The target was a DUF6970 domain-containing protein from Bacteroidota.

Target sequence: MRFLLFLFLSASISTNTCNPKPLPSSIPECIQLKIKALQKADLENPPGLVYSFTYNGKVAYFFNAPCCDQFSSLYDADCTLICHPEGGITGKGDGNCDDFLSTSTDKKLIWQDTRTSN

Starting binder sequence: VNQLELLLKYISPDELLKVILKKIKKYKKLVKTAKGKKRRKLYRRMYRMYRRYYRQIRRIIRRRRRAA

In silico complex, binder last:
Amino acid sequence: MRFLLFLFLSASISTNTCNPKPLPSSIPECIQLKIKALQKADLENPPGLVYSFTYNGKVAYFFNAPCCDQFSSLYDADCTLICHPEGGITGKGDGNCDDFLSTSTDKKLIWQDTRTSN
Amino acid sequence: VNQLELLLKYISPDELLKVILKKIKKYKKLVKTAKGKKRRKLYRRMYRMYRRYYRQIRRIIRRRRRAA
């Protein structure tokens, strides 16, 4: 006689993330391998930076361009190259995703090379 | 990646040649003023690359003039 109508509430506790340092825990393995390769290579100039974005409804991973006149690179979660959104000879990338800079959202720092030149 | 092949889809050979000449001058100066062997080696590599690009584009322009 009478089950309690139990609404189960997930107590959603908002974690306060005032510190932007914590990296997301669910980075694709192939992206992690690319970052590890950057860490083992000589420090780039400028130092390596990796961001995630939402682009065309999916997560994409942006790798900054090293010196000089090289492309940046944008990868999907399977590490398939989407495009080169910036950089190169003209500074305007490869022309294959001209809408990336204006339409992408949810920019998050994934990794930054913190080594200094000695 | 071969940036010339990509850029020639969107930029005329004549316009791209102007950009490349500016890059040649830039890297020639950077080689002369580079601090350290590592930077000078990089800038010399860039200089040589742009000189190759210049020759390739000049050949494209000559071929198009003869075909017209």

All structures and binding outcomes described here were computed, and none was measured in an experiment.

The first mutant, L4F+Y10K, altered two residues of binder helix 1: Leu4 grazed target Ile89, and Tyr10 grazed target Asp94, Gly95 and Asn96. The pair was expected to enhance affinity and became the reference, the design on which further edits were made. Phe4 and Lys10 remained marginal contacts, but binder Lys23 now lay against target Ile89, and binder Leu42 against target Cys67. Other packing was lost, so the reason was unclear.

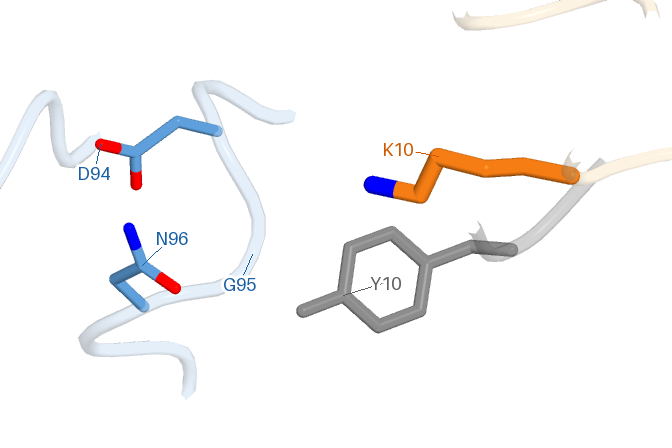
Y10K near target Asp94, Gly95 and Asn96, with the old side chain gray, the new one orange and target residues blue. In every panel, a dashed line is a polar contact in that particular model; a bond that most other predictions lack is treated as absent in the text.

K18D+V19L changed helix 2, where Lys18 had no stable partner and Val19 brushed target Ile89. Predicted binding was weaker. Asp18 also lacked a partner, and Leu19 only skimmed target Thr90, leaving the decline unexplained.

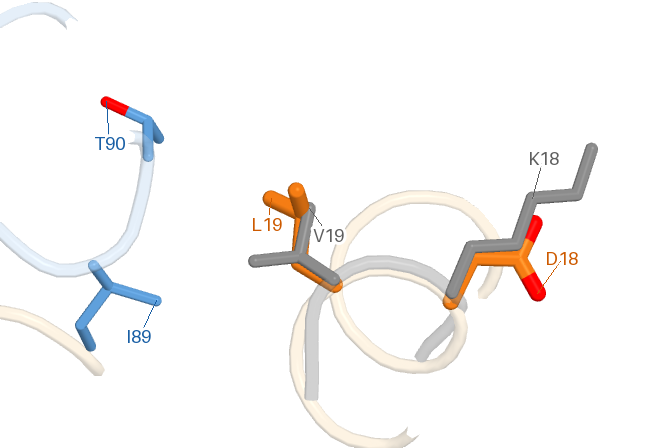
K18D+V19L with target Ile89 and Thr90.

K23R+Y53F replaced Lys23, which formed a salt bridge with target Asp69 and touched Ile89, and Tyr53 of helix 3, which grazed that same isoleucine. The mutant was expected to be a far weaker binder. It could not be placed reliably on the target; since charge was conserved, arginine's bulk or the missing hydroxyl may have mattered.

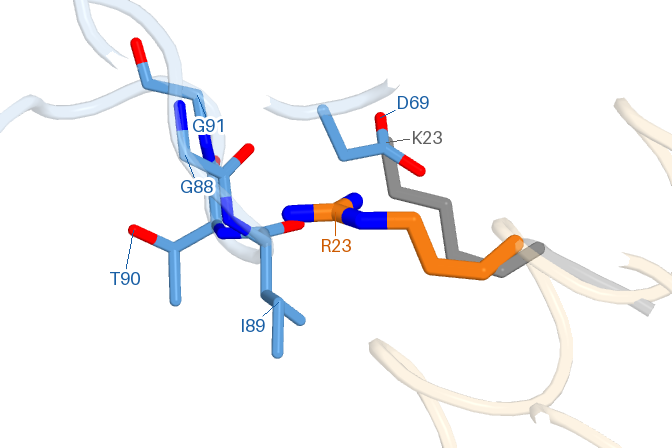
K23R laid onto the reference pose, near target Asp69, Ile89 and Thr90.

In helix 3, R39A+L42Y changed Arg39, in light contact with target Asn45 and Ser117, and Leu42, which rested on target Cys67 and Cys68. The edits were predicted to diminish binding greatly. Ala39 made no lasting contact, while Tyr42 kept both cysteines and added a hydrogen bond to the target Cys67 backbone. These changes hardly explained so large a loss.

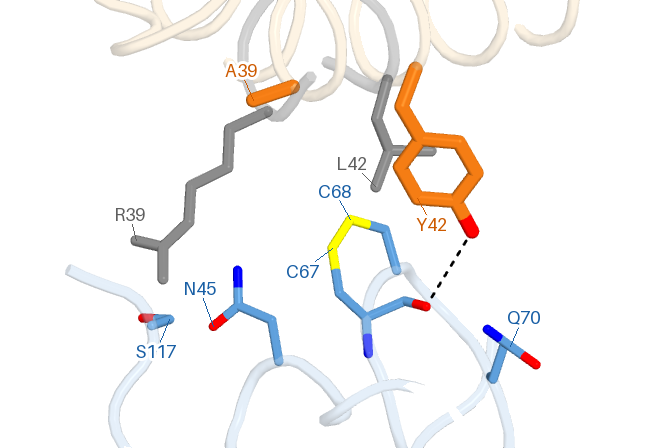
R39A+L42Y with target Asn45, Cys67, Cys68 and Ser117.

L42F+Y43R exchanged Leu42 and its neighbour Tyr43, both lying against target Cys68. This was expected to reduce affinity. Phe42 retained only target Cys68, Arg43 had no stable partner, and binder Tyr27 lost its packing, suggesting poorer coverage of this loop.

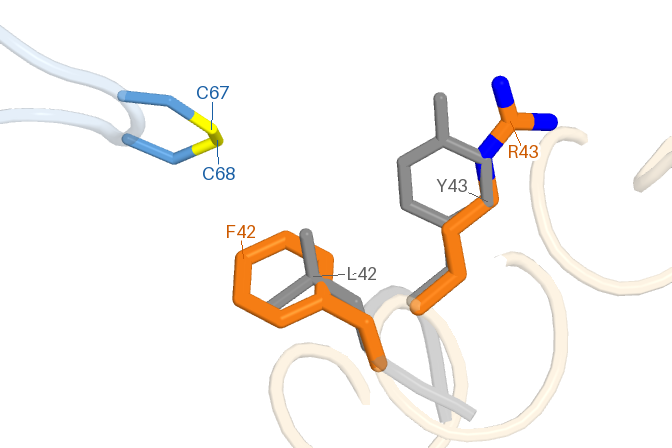
L42F+Y43R at target Cys67 and Cys68, with the old binder laid onto the new pose.

K23D+Y50F altered two partners of target Asp69 and Ile89, the salt-bridging Lys23 and the hydrogen-bonding Tyr50. It was predicted to be severely damaging, and no reliable pose emerged. An acid facing the target aspartate would plausibly repel it, and phenylalanine has no hydroxyl to donate.

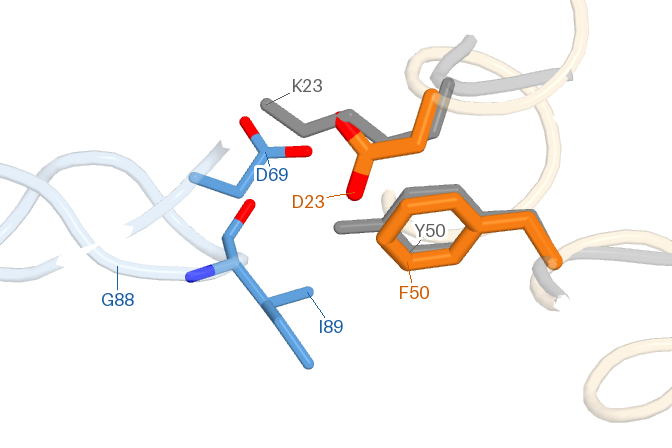
K23D+Y50F laid onto the reference pose, near target Asp69, Gly88 and Ile89.

L6I+Y50Q changed Leu6, which had no steady partner, and Tyr50, which hydrogen-bonded to target Asp69 and packed against it and Ile89. Predicted to boost binding, this mutant became the reference, with Phe4 and Lys10 retained. The pose shifted: Ile6 met target Phe71 and Asp94, while Gln50 kept the hydrogen bond without the packing. Binder Phe4, Leu7 and Lys10 gained contacts with target Ile89, Phe71 and Asn96, respectively, so the pair probably seated helix 1 more closely.

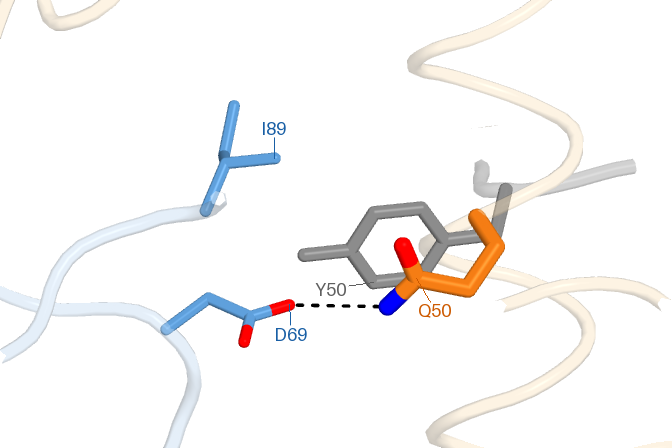
Y50Q beside target Asp69 and Ile89.

K10R+I20L replaced Lys10, now hydrogen-bonded to target Asn96, and Ile20, which brushed target Ile89. Predicted binding was much weaker. Leu20 packed against the target isoleucine, but Arg10 switched to the backbone of target Gly95, and binder Tyr53 lost a hydrogen bond to target Asp69. The rearranged polar contacts may have outweighed the added packing.

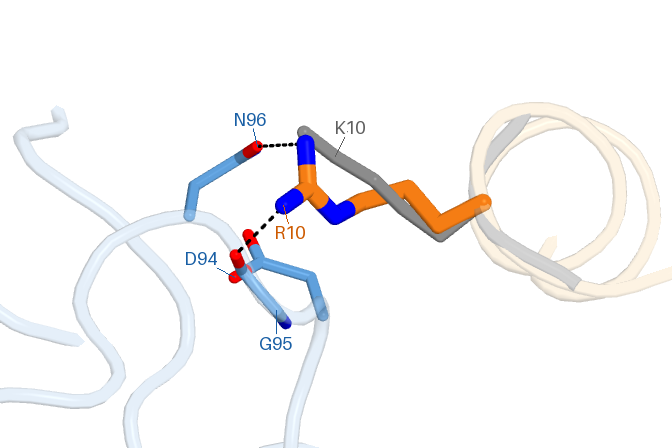
K10R near target Asp94, Gly95 and Asn96.

F4L+K10Y restored two starting residues in place of Phe4, on target Ile89, and Lys10, bonded to target Asn96. The reversal was expected to reduce affinity sharply. Leu4 only grazed the isoleucine, Tyr10 bonded to the target Asp94 backbone, and binder Lys23 and Gln50 each lost a hydrogen bond. One or both replaced residues apparently supported the wider interface.

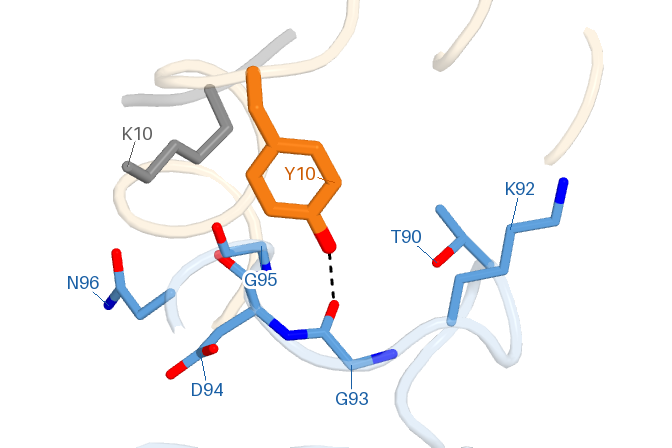
K10Y beside target Asp94, Gly95 and Asn96.

I11A+K23L changed Ile11, a loop residue skimming target Thr90, and Lys23, which bonded to both target Asp69 and the Ile89 backbone. A much weaker binder was expected. Leu23 packed against both partners, and Ala11 had none. Binder Lys26 took up a salt bridge to the aspartate, but seemingly could not replace the double link.

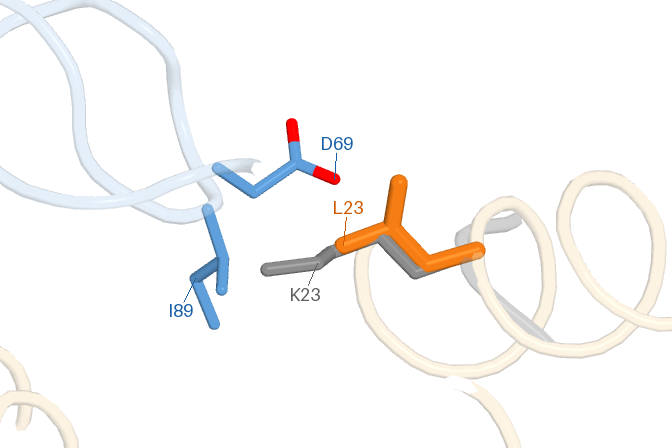
K23L at target Asp69 and Ile89, with the old binder laid onto the new pose.

F4L+I6H replaced Phe4, against target Ile89, and Ile6, against target Phe71 and Asp94. The combination was predicted to be highly damaging. Leu4 scarcely reached the target, His6 kept only the aspartate, and binder Leu7 also left target Phe71, pointing to a loosened hydrophobic patch.

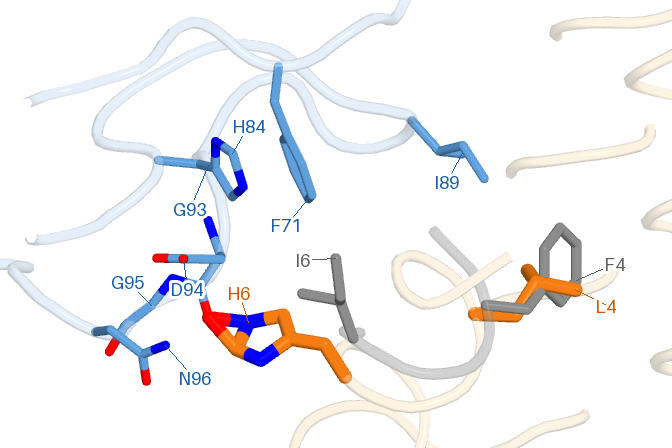
F4L+I6H with target Phe71, Ile89 and Asp94.

M46F+Y53R altered Met46, resting on target Cys68, and Tyr53, which hydrogen-bonded to target Asp69 and touched Ile89. Predicted binding was weaker. Phe46 covered target Cys68 and Asp69, and Arg53 formed a salt bridge with the latter, but binder Ile6 and Leu7 lost target Phe71. Gains on helix 3 may have come at the expense of helix 1.

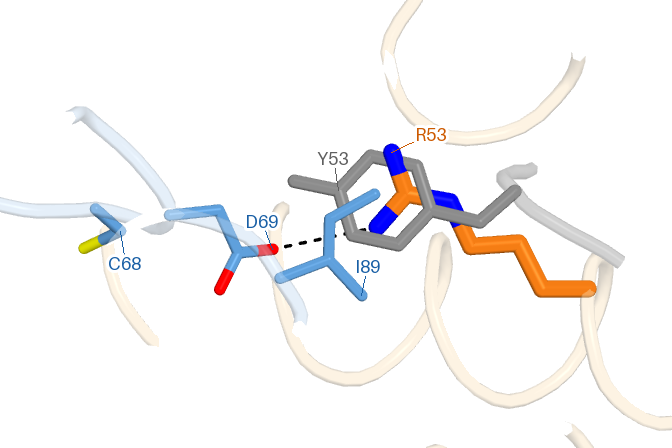
Y53R near target Cys68, Asp69 and Ile89.

Q3T+I6Y changed Gln3, which hydrogen-bonded to the target backbone at Asp69 and Ile89, and Ile6, on target Phe71 and Asp94. It was predicted to diminish binding substantially. In a shifted pose, Thr3 merely brushed target Ile89 and Tyr6 had no stable contact, suggesting that the start of helix 1 had lost its anchorage.

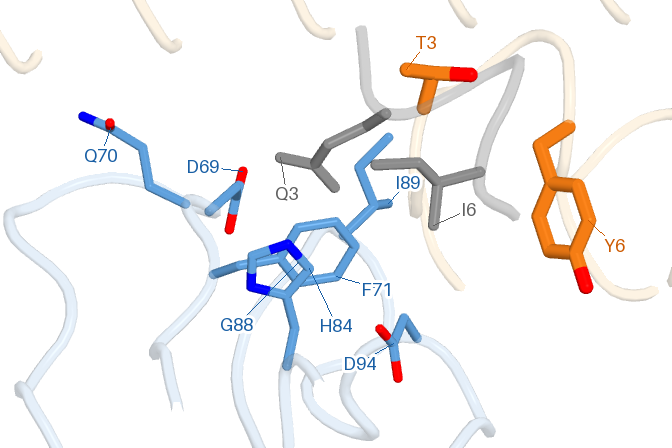
Q3T+I6Y with target Asp69, Phe71, Ile89 and Asp94.

Q3T+L7M paired the same Gln3 edit with one at Leu7, which touched target Phe71, Ile89 and Thr90. This mutant was expected to be a far weaker binder. Here Thr3 kept both backbone bonds, but Met7 traded target Phe71 for Asp94, and binder Gln50 and Tyr53 lost their bonds to target Asp69. The backbone bonds alone appeared insufficient.

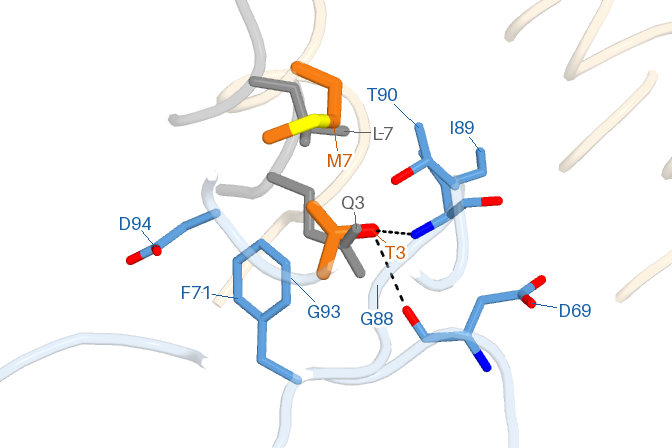
Q3T+L7M near target Asp69, Phe71, Ile89 and Thr90.

V19T+M46Q put polar side chains in place of Val19, on target Thr90, and Met46, on target Cys68. The edits were expected to reduce affinity greatly. Both new residues made only glancing contact, and binder Leu7 lost target Ile89, consistent with a need for nonpolar packing at one or both sites.

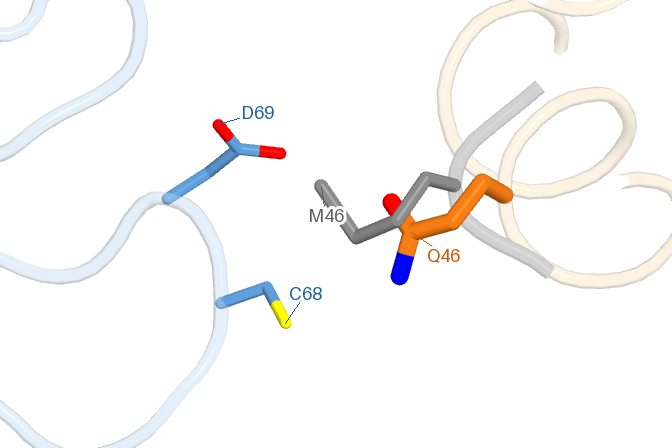
M46Q beside target Cys68 and Asp69.

M49R+Q50N changed Met49, lying against target Cys68 and Asp69, and Gln50, hydrogen-bonded to that aspartate. The pair was predicted to be damaging. Both replacements only skimmed the target; asparagine was perhaps too short for the bond, and arginine formed no salt bridge.

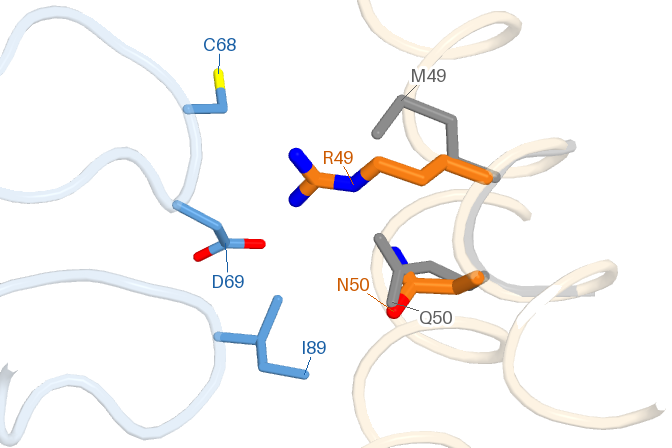
M49R+Q50N at target Cys68, Asp69 and Ile89, with the old binder laid onto the new pose.

F4Q+I6M again replaced Phe4, on target Ile89, and Ile6, on target Phe71 and Asp94. Predicted binding was far weaker, with no dependable pose. Polar glutamine and flexible methionine may have made a poorer hydrophobic surface.

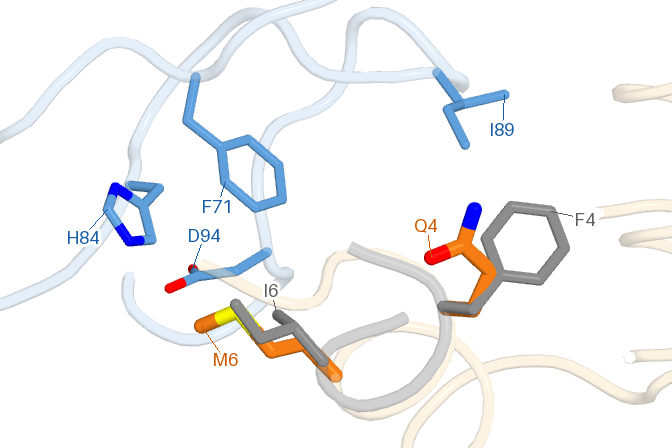
F4Q+I6M with target Phe71, His84, Ile89 and Asp94.

L7M+Y53Q altered two partners of target Ile89: Leu7, which also met target Phe71 and Thr90, and Tyr53, which bonded to target Asp69. It was predicted to diminish binding severely. No trustworthy placement was found, possibly because packing on that isoleucine was disturbed from two helices at once.

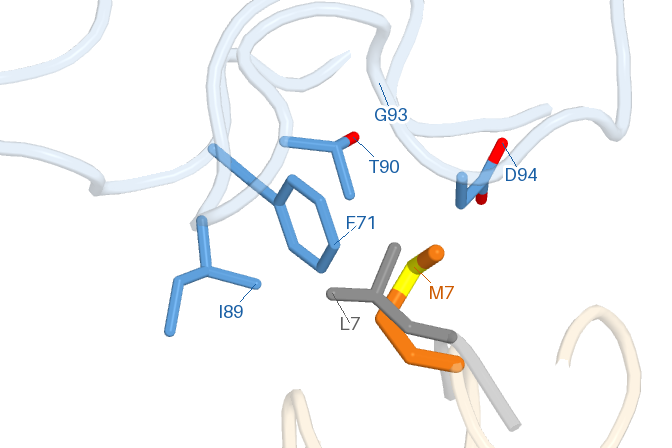
L7M near target Phe71, Ile89 and Thr90.

K10A+M49Q replaced Lys10, bonded to target Asn96, and Met49, against target Cys68 and Asp69. A weaker binder was expected. Ala10 only grazed target Asp94 and Gly95, Gln49 had no lasting contact, and binder Tyr53 lost its hydrogen bond, losses that probably combined.

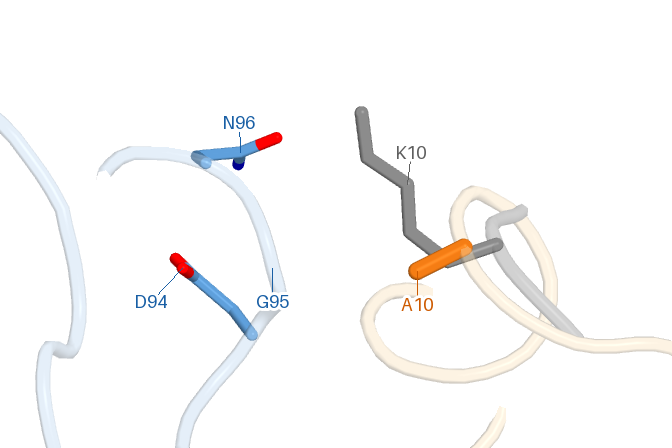
K10A beside target Asp94, Gly95 and Asn96.

The best design overall carried L4F+L6I+Y10K+Y50Q. It was expected to be a far stronger binder than the starting design, and its interface was modelled with confidence.

Final binder sequence: VNQFEILLKKISPDELLKVILKKIKKYKKLVKTAKGKKRRKLYRRMYRMQRRYYRQIRRIIRRRRRAA

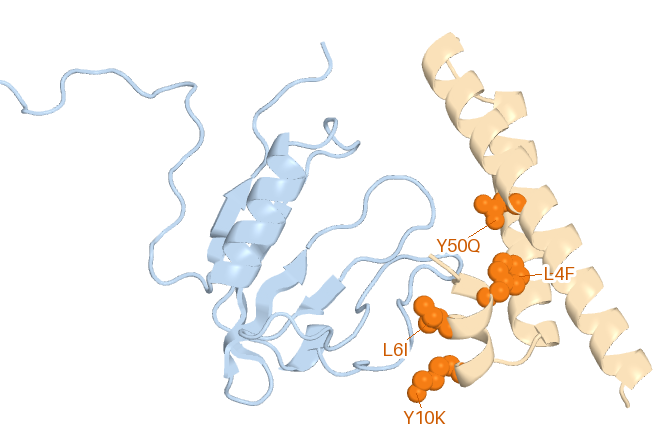
The final complex, with the target pale blue, the binder pale orange and side chains that differ from the start as orange spheres.

The predictions favored a binder that covered the target's loops with hydrophobic side chains while surrounding target Asp69 with polar partners. On helix 1, this meant Gln3 for backbone hydrogen bonds, aromatic Phe4 against target Ile89, branched Ile6 and Leu7 against target Phe71, and Lys10 reaching target Asn96. On helix 2, nonpolar Val19 met target Thr90, and Lys23 linked target Asp69 to the Ile89 backbone. On helix 3, Met46 and Met49 covered target Cys68, while Gln50 and Tyr53 hydrogen-bonded to target Asp69.

The predictions disfavored replacing binder Lys23, even with arginine, shortening Gln3 or Gln50, and putting polar residues at the packing positions. New contacts were of little predicted value when helix 1 lost its hold on target Phe71. Because edits always came in pairs, these preferences for individual positions remained inferences.